A proline sits exposed on a helix of the target, an MmcQ/YjbR family DNA-binding protein from Actinomadura. Around it lies a small nonpolar patch, with a strand and an acidic loop nearby.

Target sequence: MTTDAQHHPTQTMTTPQGGQVEIDVLLVPVITELWRLGYATLRSCQNGGESTLAGTTGAPKADIQRLAAYNQGKAWVTIREEDGPRLLAAVDALNPDFEWRSHQARTPGWVSITIPTDRLDDAAVLLRQLR

Starting antibody Fv, heavy and light chains: VH: QVQLQESGPGLVAPSQSLSITCTVSGFSLSSASMNWVRQPPGKGLEWLGMINRDGSTVYNSALKSRLSISKDNSKSQVFLKMNSLHTDDTARYYCARLYAQSLAYWGQGTTVTVSS VL: DIVLTQSPASLSASVGETVTITCRASGNIAHELAWYQQKQGKSPQLLVYYANMLADGVPSRFSGSGSGTQYSLKINSLQPDDFGSYYCQHSGDGITFGGGTKLEIK

Structure prediction before any mutation:
Amino acid sequence: MTTDAQHHPTQTMTTPQGGQVEIDVLLVPVITELWRLGYATLRSCQNGGESTLAGTTGAPKADIQRLAAYNQGKAWVTIREEDGPRLLAAVDALNPDFEWRSHQARTPGWVSITIPTDRLDDAAVLLRQLR
Amino acid sequence: QVQLQESGPGLVAPSQSLSITCTVSGFSLSSASMNWVRQPPGKGLEWLGMINRDGSTVYNSALKSRLSISKDNSKSQVFLKMNSLHTDDTARYYCARLYAQSLAYWGQGTTVTVSS
Amino acid sequence: DIVLTQSPASLSASVGETVTITCRASGNIAHELAWYQQKQGKSPQLLVYYANMLADGVPSRFSGSGSGTQYSLKINSLQPDDFGSYYCQHSGDGITFGGGTKLEIK
Repeated sequence: MTTDAQHHPTQTMTTPQGGQVEIDVLLVPVITELWRLGYATLRSCQNGGESTLAGTTGAPKADIQRLAAYNQGKAWVTIREEDGPRLLAAVDALNPDFEWRSHQARTPGWVSITIPTDRLDDAAVLLRQLR
Repeated sequence: QVQLQESGPGLVAPSQSLSITCTVSGFSLSSASMNWVRQPPGKGLEWLGMINRDGSTVYNSALKSRLSISKDNSKSQVFLKMNSLHTDDTARYYCARLYAQSLAYWGQGTTVTVSS
Repeated sequence: DIVLTQSPASLSASVGETVTITCRASGNIAHELAWYQQKQGKSPQLLVYYANMLADGVPSRFSGSGSGTQYSLKINSLQPDDFGSYYCQHSGDGITFGGGTKLEIK
């Protein structure tokens, strides 16, 4: 077993379906609120830049430094593609200055929502205000 | 309650510079990303550039050598300057506020004609 | 940079018809697409944001759809007030507009 399989601290969470998953600790508040609101999630990471540097993203070696710089300080969570517009519209209505973005995910039928890592607690506060 | 109003020179000669002011009300410029868009007669919309909340700017790459966008938060004004005008720069010029990755608020625009 | 290709460039239709306008992006834009209506002599007005969210005050006979690189604006039961030009838009590092669609009364 290698020591590099996980480079962010995680917390075990129980999904709405009753399964157990490991979630990066900084994302736990956001994931909790997304699940409360009924959003399915597939994968998440509290800092895409740190994961790229650690080699856990599968990025080609030639691209690692460029992709790590681009993703540094960006958390992401993958949600159903059809859920993206509703989530983004709802959070922008509460705080339009809080830049949530949507990007292509690797898995068809899903989208990647990015959130500044240093704003994850604020993001959870925003999501908590939604029904 | 949000209002944007453009004010410009109307008629300008080629090779001169264009200056347009957008005066806003109903929000603070320090919290907004502001955009300039133009539309030549009978043609489509062309984005010119933006000024972000922090004062940083992004320009249309085809025009950036001739463009300057600035603002004065205390006066609630955004400024567009375009140098080295051509007759092809004849257009209606709009300012617009970004919201939810879209331009939700537009001024009525001001027409600028570049002619000898 | 994302390029938006809008079609058709012009369209004639009668009051009461349903029309669809399309916008193709050169890369996946993950629903970050807006639609605008512009009536002759007026400023553009936002109709749809995030691909399928209707802006406040826009009639429900307007709808947006699509994902990835392919997006559409549908107008059911055209009214006289709907004739004009329509533009799609994406916000990336800067803003890109489609070339526009002129919707004319037949």

Numbering is sequential along each chain. The light chain covers the target's helix, including that proline, P85, and reaches its strand at R101 and S102, while heavy CDR3 touches target D92, P96 and R101. Every structure here is predicted, and every verdict on binding is computed from those structures rather than measured.

Q: Light N52, in CDR2, rests against target P85. Is light N52Y bad news for predicted binding?

A: Yes, predicted binding suffers badly. The candidate has no reliable modelled placement, so there are no contacts to read. Perhaps the large ring finds no room beside the helix.

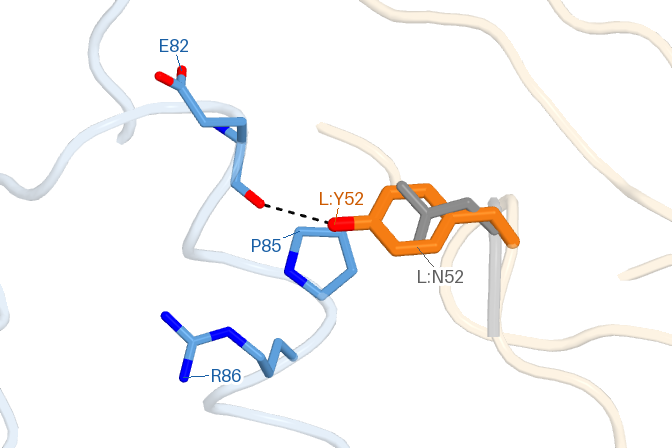
Light N52Y near target E82, P85 and R86, with the old side chain gray, the new one orange and target residues blue. The close-ups each come from a single predicted structure, whose polar contacts are dashed; a bond that most other predictions lack is treated as absent in the text.

Q: Heavy S33, in CDR1, makes no consistent contact. Would you expect heavy S33R to loosen the hold on the target?

A: No, the modelled hold tightens, and we keep the substitution. The arginine forms a salt bridge with target E99, and heavy R97 gains one with target D97. A long, positive side chain probably reaches the acidic loop where serine cannot.

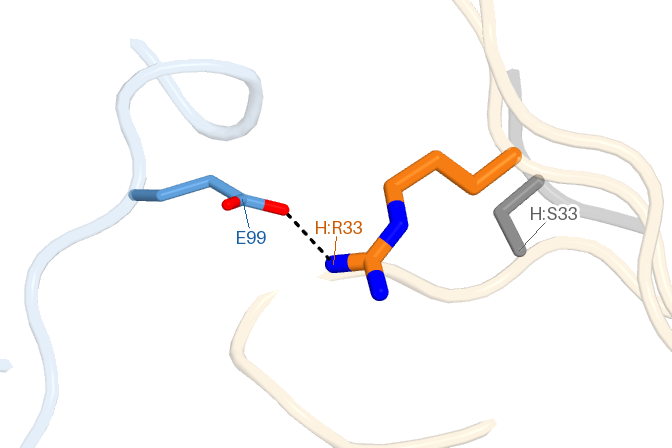
Heavy S33R with target E99.

Q: Light E32, in CDR1, lies against the target's strand, pairing with the charge of R101 and hydrogen bonding to the backbone of S102. After light E32L, does predicted binding go down?

A: No, it stays about level, and glutamate remains. Leucine only grazes target L88, R101 and S102, while heavy Q101 gains a hydrogen bond to target R101, which may offset some of the loss.

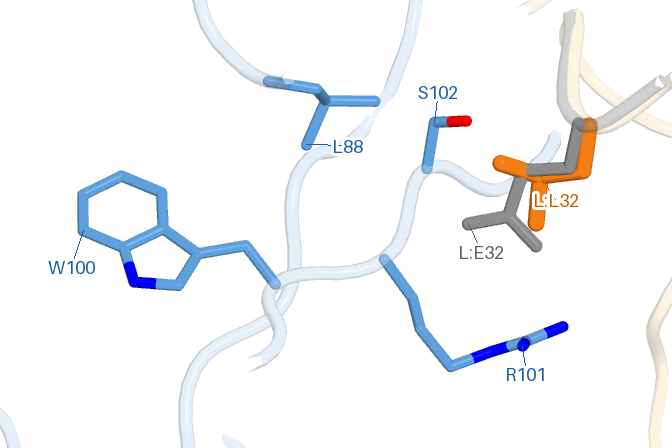
Light E32L with target L88, W100, R101 and S102.

Q: Heavy Y99, in CDR3, leans on target P96. Is heavy Y99Q bad news?

A: No, good news: predicted binding rises, making this the best design so far. Glutamine touches the same proline, so the contacts do not explain the gain. A slimmer polar side chain may simply sit more comfortably by this loop.

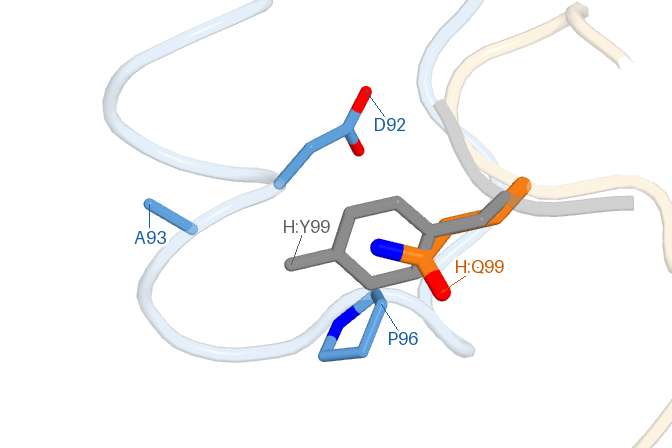
Heavy Y99Q with target D92, A93 and P96.

Q: Light H31, in CDR1, touches target E81 and P85. Would you expect light H31I to loosen the hold?

A: No, it tightens the predicted hold, and we carry it forward. Isoleucine meets target G84, P85 and S102, spanning helix and strand. Because glycine has no side chain, it plausibly leaves a hollow that a branched nonpolar group can fill.

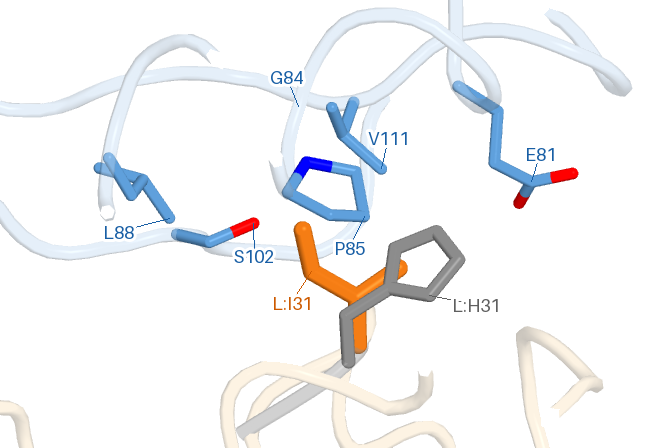
Light H31I with target E81, G84, P85 and S102.

Q: Light Y50, in CDR2, now covers target P85, L88 and A89. After light Y50R, does computed binding go down?

A: Yes, it goes down, so tyrosine stays. Arginine still touches target L88, forms a salt bridge with D92 and hydrogen bonds to the backbone of W100, but gives up P85 and A89. Light I31 and Y49 lose target G84 and A89 respectively, and light E32 loses its salt bridge. The heavy chain gains contacts on the acidic loop, though heavy R53 approaches the like charge of target R119. The new polar bonds apparently cannot repay the lost cover on the helix.

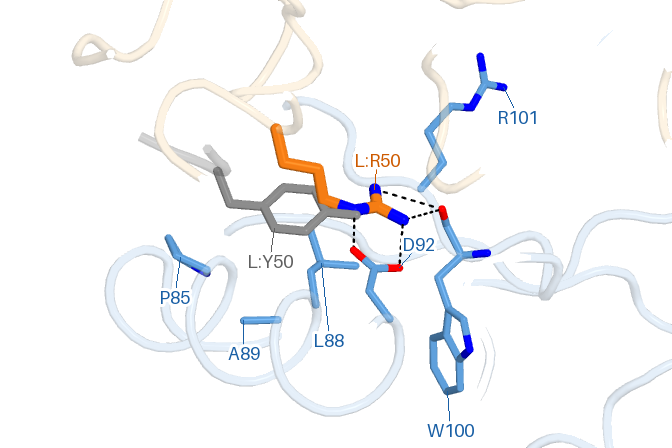
Light Y50R with target P85, L88, A89, D92 and W100.

Q: Light I31 sits against target G84, P85 and S102. Is light I31G bad news?

A: Yes, expected binding suffers greatly, and we keep isoleucine. Glycine makes no lasting contact. Light E32 gains packing against target R101, and light Y50 gains packing and a hydrogen bond with target D92, but the emptied space between helix and strand seems to matter more.

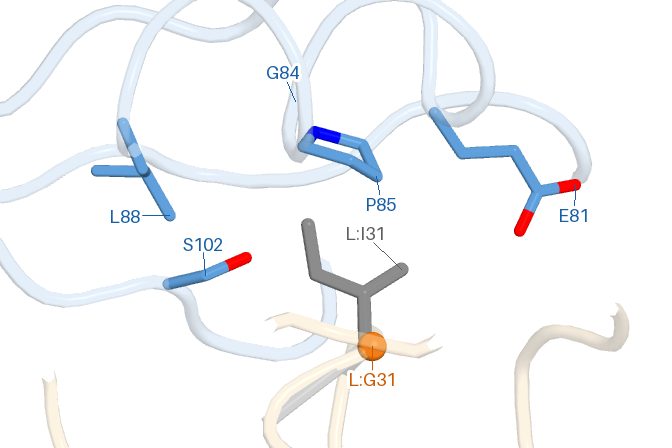
Light I31G with target G84, P85, L88 and S102.

Q: Light M53, in CDR2, lies over target P85 and A89. Would you expect light M53Q to loosen the hold?

A: No, the predicted hold is essentially unchanged, and methionine stays. Glutamine reaches the same residues, suggesting that similar length and flexibility suffice here despite its polar tip.

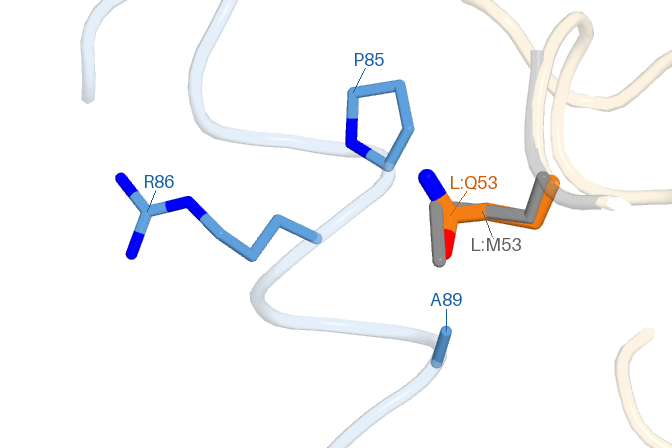
Light M53Q with target P85, R86 and A89.

Q: Consider again light Y50, spread across target P85, L88 and A89. After light Y50T, does predicted binding fall?

A: Yes, it falls far below that of the best design so far. No trustworthy arrangement of the complex emerges, so we can only infer that threonine is too short to cover the patch.

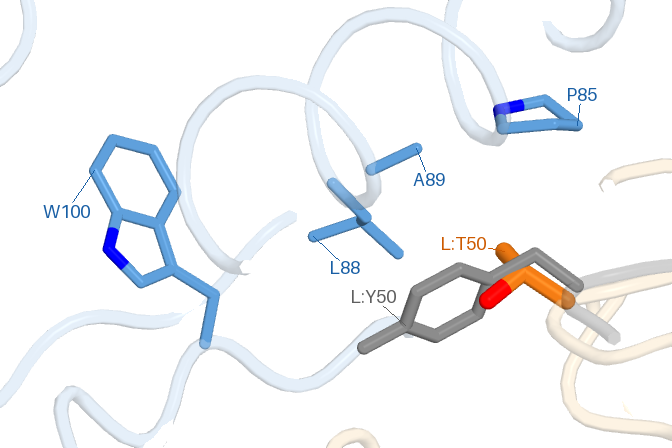
Light Y50T with target P85, L88, A89 and W100.

Q: Heavy R53, in CDR2, forms a salt bridge with target E99. Is heavy R53K bad news?

A: No, it is neutral news for predicted binding, and arginine remains. Lysine hydrogen bonds to the backbone of target D97 instead. The loop seems to offer a flexible, positive side chain alternative partners.

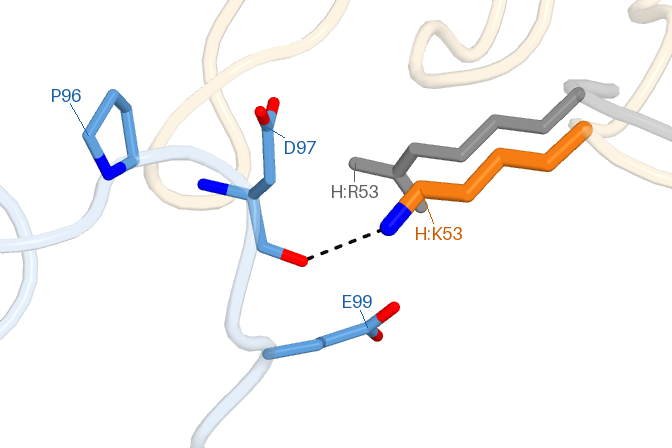
Heavy R53K with target P96, D97 and E99.

Q: Heavy A100, in CDR3, is tucked against target D92. Would you expect heavy A100W to loosen the hold?

A: Yes, the modelled hold loosens, so alanine stays. Tryptophan still touches target D92, and heavy R53 even gains a hydrogen bond to the backbone of target P96 and a salt bridge with D97. These contacts leave the decline unexplained, though accommodating the bulky ring may strain the fit.

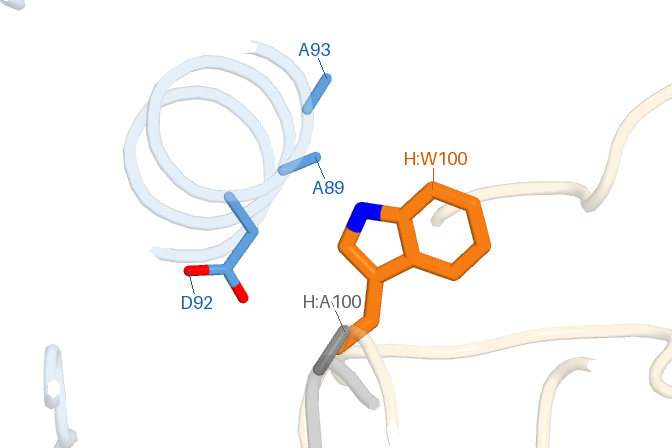
Heavy A100W with target A89, D92 and A93.

Q: Heavy S31, in CDR1, just brushes target D97. After heavy S31T, does computed binding go down?

A: No, it stays roughly level, and serine remains. Threonine makes the same glancing contact, so its extra methyl group probably has little to press against.

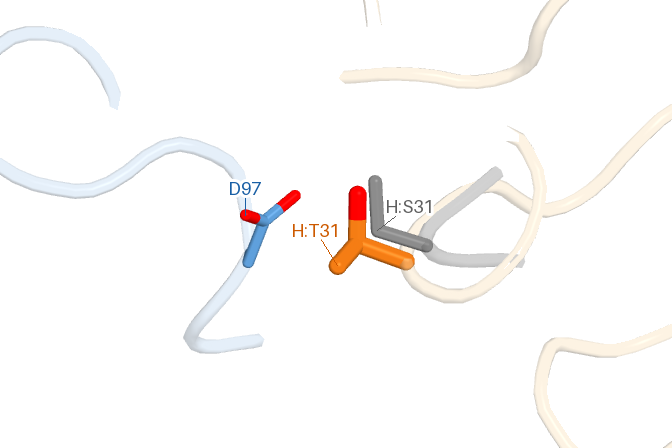
Heavy S31T with target D97.

Q: Light N52 still rests on target P85. Is light N52I bad news?

A: No, predicted binding is about the same, and we keep asparagine. Isoleucine also touches the proline. Set beside the tyrosine candidate, this suggests that size matters more than polarity here.

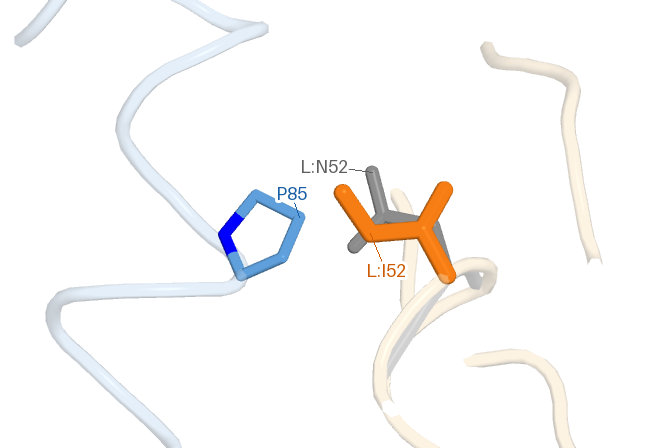
Light N52I with target P85.

Q: The ring of light Y50 lies over target P85, L88 and A89. Would you expect light Y50W to loosen the hold?

A: No, the predicted hold hardly changes, so tyrosine stays. Tryptophan covers the same residues and adds a hydrogen bond to target D92, without evident benefit. A broad aromatic face, which arginine and threonine lack, is likely what this patch needs.

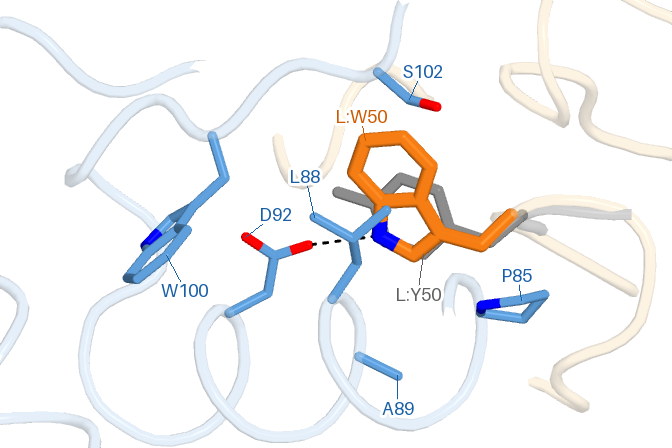
Light Y50W with target P85, L88, A89 and D92.

The best design overall carries heavy S33R + heavy Y99Q + light H31I, and its predicted binding is far better than that of the start, with a confidently modelled interface.

Final sequence: VH: QVQLQESGPGLVAPSQSLSITCTVSGFSLSSARMNWVRQPPGKGLEWLGMINRDGSTVYNSALKSRLSISKDNSKSQVFLKMNSLHTDDTARYYCARLQAQSLAYWGQGTTVTVSS VL: DIVLTQSPASLSASVGETVTITCRASGNIAIELAWYQQKQGKSPQLLVYYANMLADGVPSRFSGSGSGTQYSLKINSLQPDDFGSYYCQHSGDGITFGGGTKLEIK

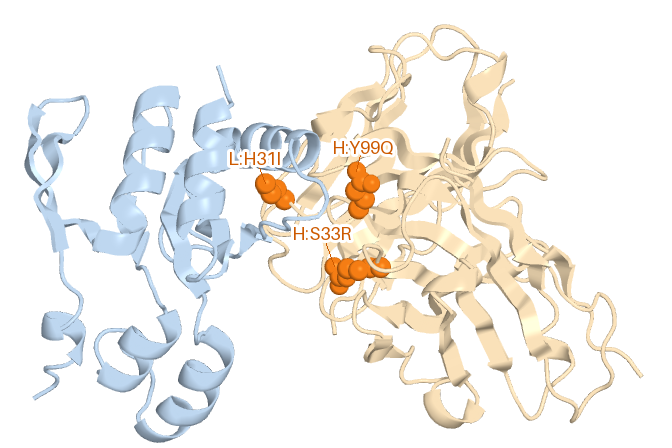
The whole final complex, with the target pale blue, the binder pale orange and side chains that differ from the start as orange spheres.

What, then, does this target want? On the helix around target P85, the predictions favor an aromatic ring at light 50 and a branched nonpolar side chain at light 31. At the acidic loop they favor positive charge, with arginine at heavy 33 reaching target E99 and either arginine or lysine serving at heavy 53. They also prefer glutamine to tyrosine at heavy 99. Along the strand, light A30 and S91 make backbone hydrogen bonds to target S102 and R101, though no candidate tests their worth.

The predictions tolerate leucine at light 32, isoleucine at light 52, glutamine at light 53 and threonine at heavy 31. They argue against large rings at light 52 or heavy 100, against removing the side chain at light 31, and against giving up the ring at light 50, even for a salt bridge.